# Fitting a nanobody to a Rho-binding antiterminator

How can a binder cover an exposed methionine when charged side chains lie all around it? Burying nonpolar surface is favorable, but charges stripped of water need partners. That is the problem posed by this helix-and-strand site on the Rho-binding antiterminator from Simiduia.

Target sequence: MPISCQAHDYVEIVCMRASKVHLLLHSGAQVMGIAEDITRVGGIECLQVKTQAGAVNVDLTRIKTLEARDNLVSAHNFIVQLSSE

Starting nanobody (VHH): QVQLVESGGGLVQAGGSLRLSCAASGSISSNSFLGWYRQAPGKQRELVATITSSGVTDYADSVKGRFTISRDNAKNTVYLQMNSLKPEDTAVYYCRHRDSGSEPSESYWGQGTQVTVSS

Structure prediction before any mutation:
Amino acid sequence: MPISCQAHDYVEIVCMRASKVHLLLHSGAQVMGIAEDITRVGGIECLQVKTQAGAVNVDLTRIKTLEARDNLVSAHNFIVQLSSE
Amino acid sequence: QVQLVESGGGLVQAGGSLRLSCAASGSISSNSFLGWYRQAPGKQRELVATITSSGVTDYADSVKGRFTISRDNAKNTVYLQMNSLKPEDTAVYYCRHRDSGSEPSESYWGQGTQVTVSS
Repeated sequence: MPISCQAHDYVEIVCMRASKVHLLLHSGAQVMGIAEDITRVGGIECLQVKTQAGAVNVDLTRIKTLEARDNLVSAHNFIVQLSSE
Repeated sequence: QVQLVESGGGLVQAGGSLRLSCAASGSISSNSFLGWYRQAPGKQRELVATITSSGVTDYADSVKGRFTISRDNAKNTVYLQMNSLKPEDTAVYYCRHRDSGSEPSESYWGQGTQVTVSS
């Protein structure tokens, strides 16, 4: 199931801001790094995150929560649920 | 492909207003999200304003309350209304267009338009 338009707006904003993000996946896996882009990999819409180990592409539908943290502007820090799966 | 052309820059007195336009050569999809960036000489390019694919706006603190971003998808255009301009707003302003989920991922930039605010 695609994520809601409102959830997608948060993903777009963190990419434009180049925010530090922490993703919690439905699997329990975690991804931390700088939000870079929204891209499509093999037909699947993904958030590209620059991690310490390199860039990774994370399927938007697999993300349970998106956290923007450690931003200089405190209003840019937030936690949102992207999907309820 | 999308080509972006900025216009509306120029020389203006402090306290004045300018409206920047960014016209896209192709259709702006409903999944596009757009922004304005600026770069003063010797400084890094900084985000000024963003408008999401759903129309939500986001601004840098330095311009909040003075600048307004908007989009008109029927005209393939994004605007930046700049009021109460200050000399520190002097920069080249760039339009950036991003299409959500493109393969490969693509980000398009305009050529830039100079804004100069005199005291």

All structures and binding outcomes here come from computation, and none is an experimental observation. Numbering runs sequentially along each chain, without an antibody scheme. Changes are always in the binder, and each candidate is made from and compared with the incumbent, the best design up to then.

## CDR3 and CDR2 at the charged rim

What does R98A + S100D + P104Y do? The candidate ranks far worse, with no reliable binding geometry. Alanine cannot keep R98's salt bridge to target D37, and aspartate brings negative charge where S100 hydrogen-bonds to target H8 and E45. Either could contribute.

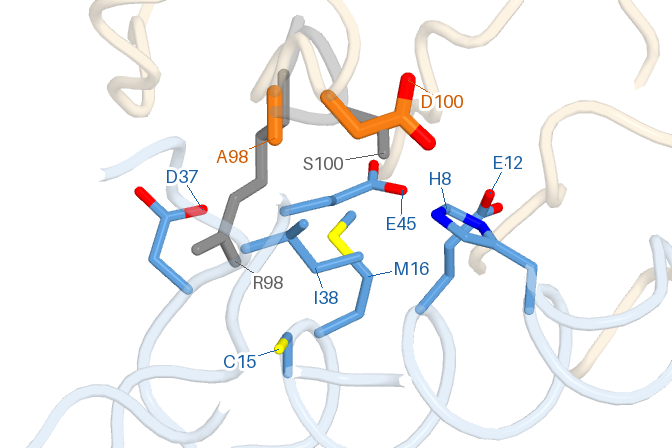
R98A and S100D near target H8, D37 and E45, with old side chains gray, new ones orange and target residues blue. Each close-up shows one of several predicted models, with close polar atoms joined by dashes; some don't hold up in repeat predictions, and the text doesn't count them.

How does S100R + P104R fare? It is predicted to bind better and becomes the incumbent. R100 keeps the hydrogen bond to target H8 and adds salt bridges to E12 and E45, while R104, like the proline, only grazes target T39. Charge pairing at 100 is the likely explanation, though it is not isolated.

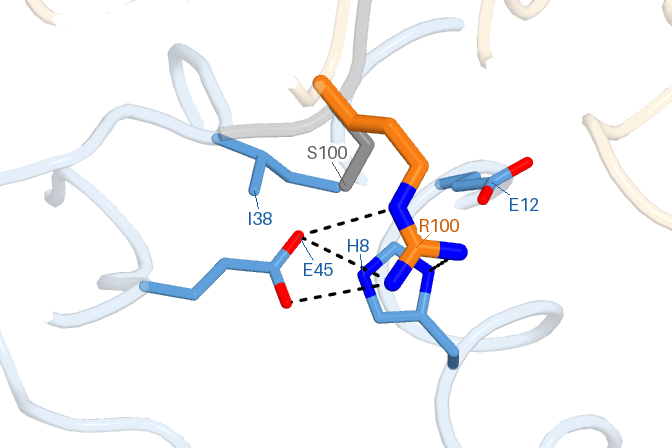
S100R with target H8, E12, I38 and E45.

What about D58R + E106Q? Predicted affinity decreases sharply, and the complex cannot be modelled with confidence. Binder D58 pairs with target R17, so arginine would turn attraction into repulsion. E106 has only marginal contact, making it the weaker suspect.

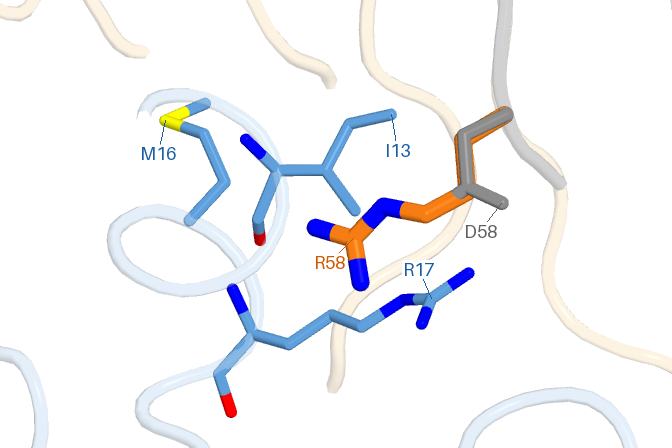
D58R, overlaid on the earlier pose, with target I13, M16 and R17.

Where does T52D + R98V land? It ranks far lower, without a dependable pose. T52 hydrogen-bonds to target D9 and lies against E12, an awkward setting for another acid. Valine cannot reproduce R98's bonds to target D37 and the C15 and E36 backbone.

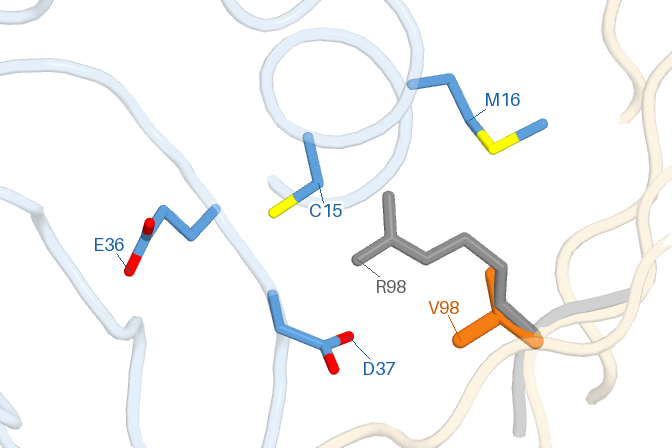
R98V, overlaid on the earlier pose, with target C15, M16, E36 and D37.

## The loops along the target helix

What follows from F33Y + S54G + V56L + S102W? The set is predicted to be advantageous and is carried forward. Y33 keeps phenylalanine's contacts with target E12, M16 and I38, and G54 bonds to target D9 through its backbone. The longer L56 now reaches target I13, plausibly burying more nonpolar surface, while W102 only brushes target R40, where serine made a backbone bond. No single change can claim the gain.

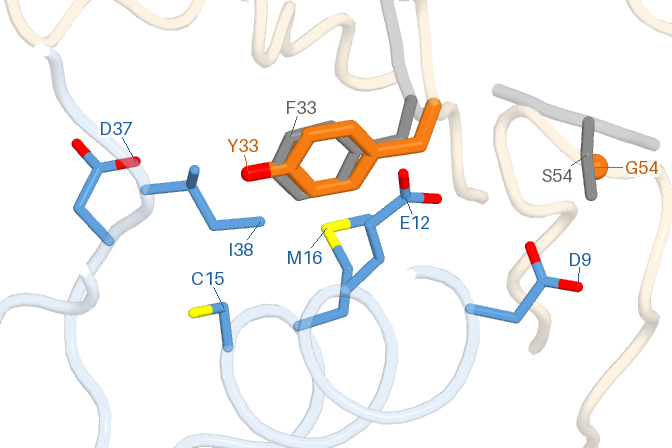
F33Y and S54G with target D9, E12, M16 and I38.

How does Y33F + S53E + Y59M + G101Y compare? It ranks far worse, and its placement is uncertain. Phenylalanine served at 33 before, and Y59 and G101 are peripheral. Suspicion falls on S53E, which replaces a hydrogen-bond donor to target E12 with a like charge.

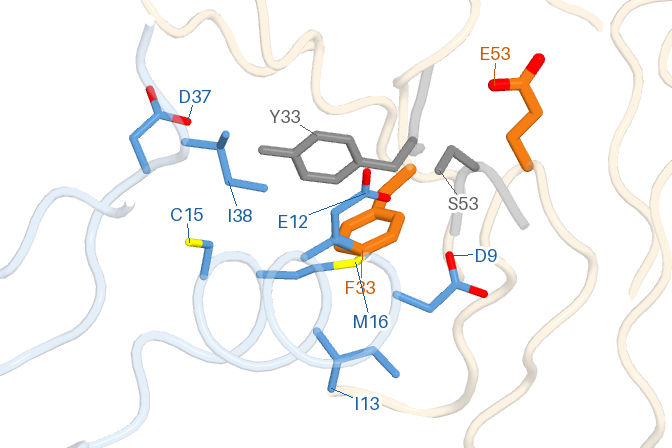
Y33F and S53E with target D9, E12, M16 and I38.

What happens with G35L + S53D + D58S + R100L? The combination is predicted to be highly damaging, leaving no credible pose. It removes the charges that pair with target R17 and E12, puts an acid beside E12, and adds bulk near target M16.

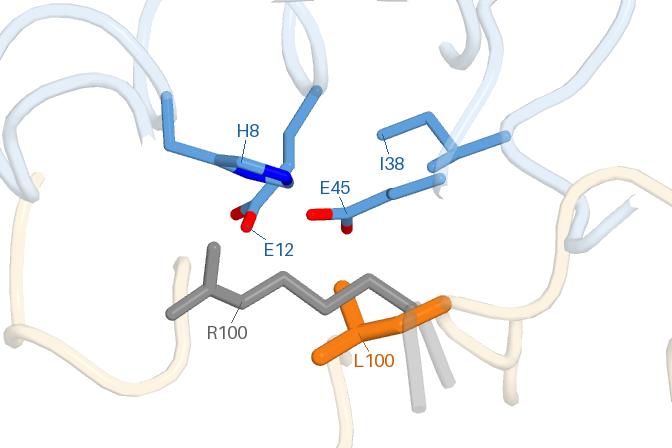
R100L, overlaid on the earlier pose, with target H8, E12, I38 and E45.

And Y33V + S53I + Y59K + G101A? This candidate ranks far lower, with its docking unresolved. Valine would cover less of target M16 and I38 than the ring does, and isoleucine lacks the hydroxyl that S53 offers target E12.

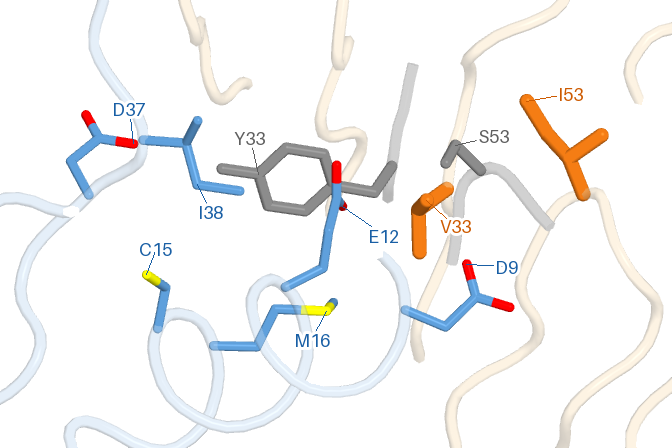
Y33V and S53I with target E12, M16 and I38.

What is the effect of T52H + S53H + D58E? Predicted affinity decreases steeply, and no trustworthy complex emerges. Histidines can hydrogen-bond but may be too large for the places T52 and S53 occupy against target D9 and E12. Glutamate retains the charge facing target R17, though with a longer reach.

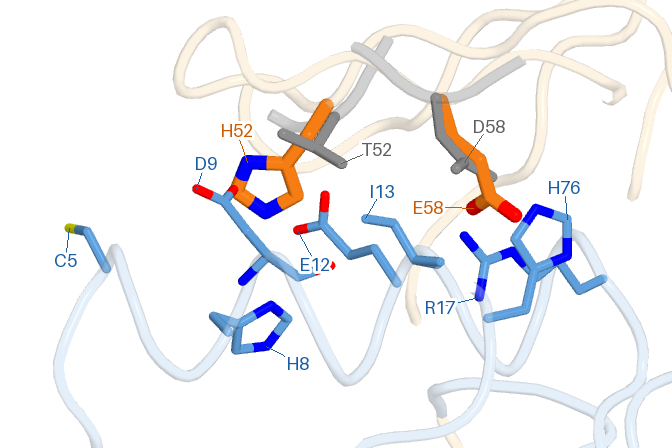
T52H and D58E, overlaid on the earlier pose, with target D9, E12, I13 and R17.

How does G35Y + S53K + D58Y + R100Y rank? It ranks far worse, without a settled orientation. Lysine might seem suited to target E12, but the accompanying tyrosines remove salt bridges to target E12 and R17 and may crowd M16. Its own effect cannot be separated.

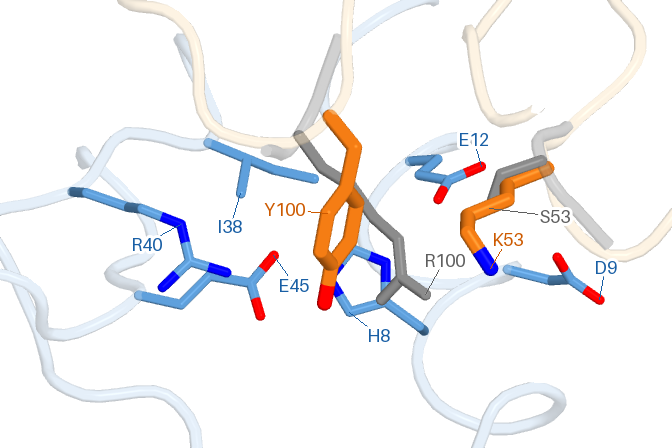
R100Y and S53K, overlaid on the earlier pose, with target H8, D9, E12 and E45.

## Around the methionine and the neighboring strand

What comes of Y33K + S105R? The pair is predicted to bind much worse, and the model cannot place it reliably. Lysine puts a charge where a ring rests against target M16 and I38. Arginine complements target D37 in charge but may not fit where S105 hydrogen-bonds to it.

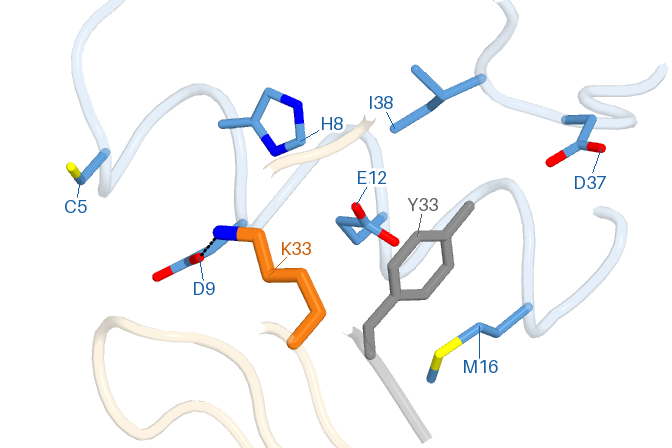
Y33K with target E12, M16, D37 and I38.

What does Y33G + D58L + G101Y bring? It ranks far lower and yields no convincing pose. Glycine removes the ring covering target M16 and I38. Leucine could still touch target I13 but cannot pair with R17.

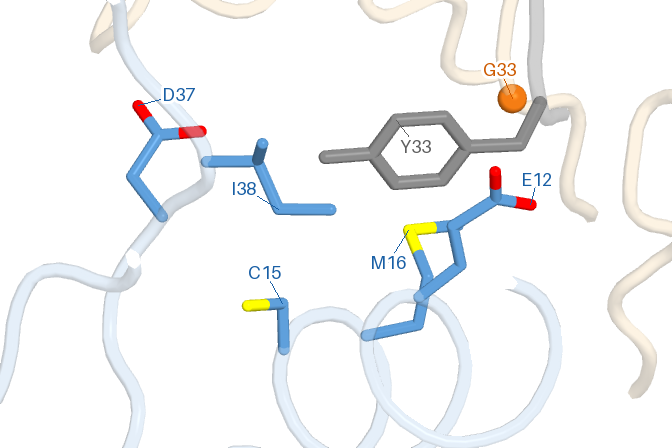
Y33G, overlaid on the earlier pose, with target E12, M16 and I38.

How about G35D + S53M + L56F + S105R? These changes are predicted to be severely damaging, and the geometry is again uncertain. They introduce charge near target M16, enlarge the side chain against I13, and replace the hydroxyls bonded to E12 and D37. Blame cannot be divided among them.

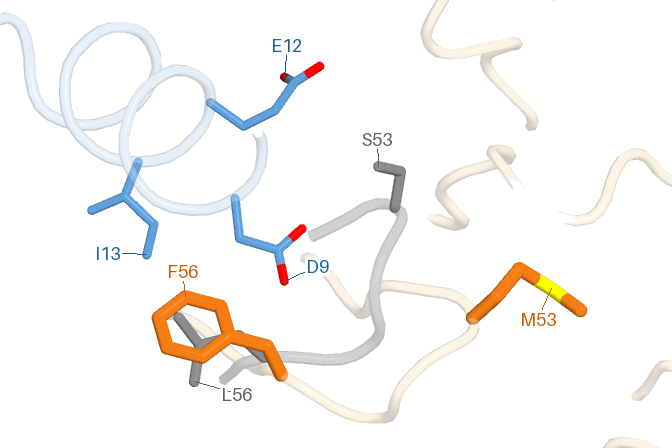
L56F and S53M with target D9, E12 and I13.

What results from L34K + E106L + S107D? Predicted affinity increases, making this the incumbent. K34, like the leucine, only skims target M16, L106 loses a faint contact with target D37, and position 107 has no persistent contact either way. Direct contacts do not explain the gain, although new backbone hydrogen bonds from binder Y59 to target R17 and binder G101 to target R40 suggest an indirect effect.

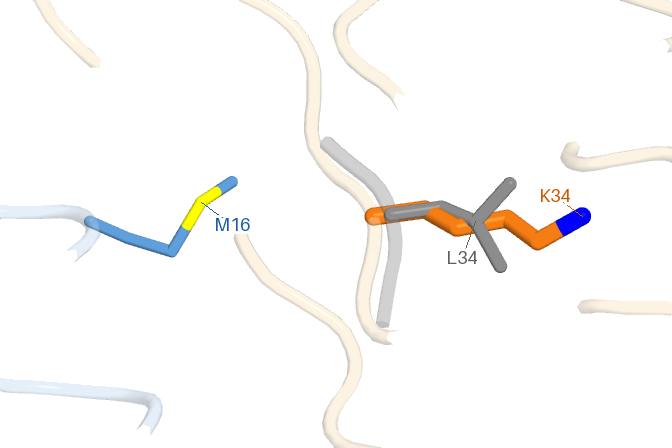
L34K with target M16.

## CDR2 and CDR3 at the polar contacts

How does G55S + D58S + G101F perform? It ranks worse. S58 trades the salt bridge with target R17 for a hydrogen bond, and both it and L56 lose contact with target I13, though T50 gains it. Y59's bond to R17 also disappears. F101 keeps the backbone bond to target R40 and S55 has no lasting contact, so weaker pairing around R17 is a plausible cause.

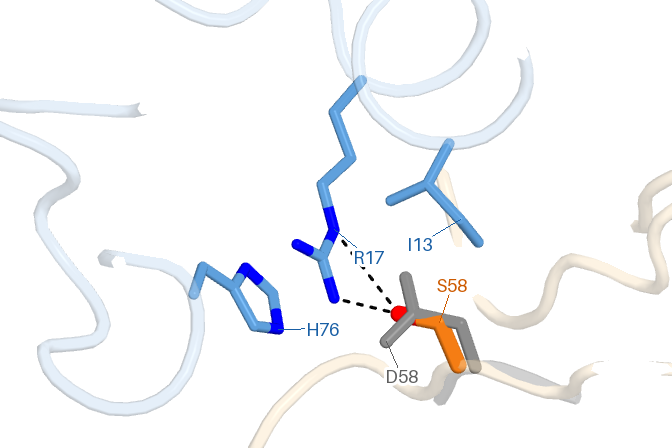
D58S with target I13, R17 and H76.

What does S53D + D99G do? It is predicted to bind far worse. D53 loses serine's hydrogen bonds to target E12 and only grazes D9, consistent with repulsion between acids, while G99 gives up a faint contact with target I38. Binder Y33 loses I38 and Y37 loses its bond to the M16 backbone, despite a new salt bridge between binder R104 and target D37.

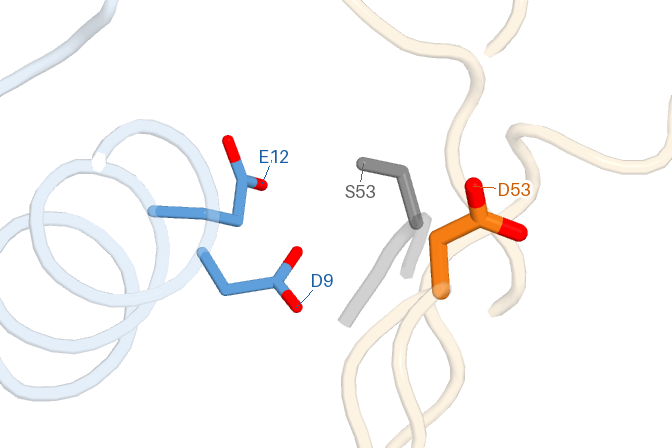
S53D with target D9 and E12.

## The whole interface

The best design combines S100R + P104R, F33Y + S54G + V56L + S102W and L34K + E106L + S107D. It ranks far better than the start, with a confidently modelled interface.

Final sequence: QVQLVESGGGLVQAGGSLRLSCAASGSISSNSYKGWYRQAPGKQRELVATITSGGLTDYADSVKGRFTISRDNAKNTVYLQMNSLKPEDTAVYYCRHRDRGWERSLDYWGQGTQVTVSS

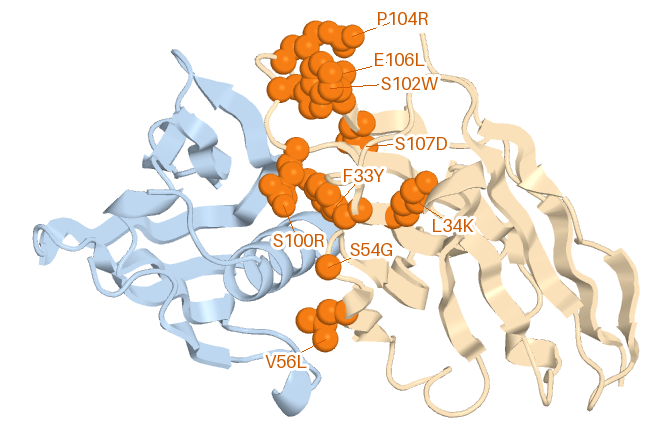
The final complex, with the target pale blue, the binder pale orange and side chains that differ from the start as orange spheres.

Since changes always came in groups, the preferences at single positions are inferences. The predictions favor covering target M16 with an aromatic ring at binder position 33, supported by Y37, L47 and T50, with leucine at 56 reaching target I13. Around this patch they favor matched charges: R98 for target D37, R100 for E12 and E45, and D58 for R17. Small hydroxyl side chains at 52, 53 and 105 suit target D9, E12 and D37, while the backbone at 101 and 102 holds target R40.

The predictions argue against facing like charges, removing those salt bridges, losing the ring at 33 or replacing G35. Above all, they favor keeping serine at 53, as every candidate that replaced it ranks far lower.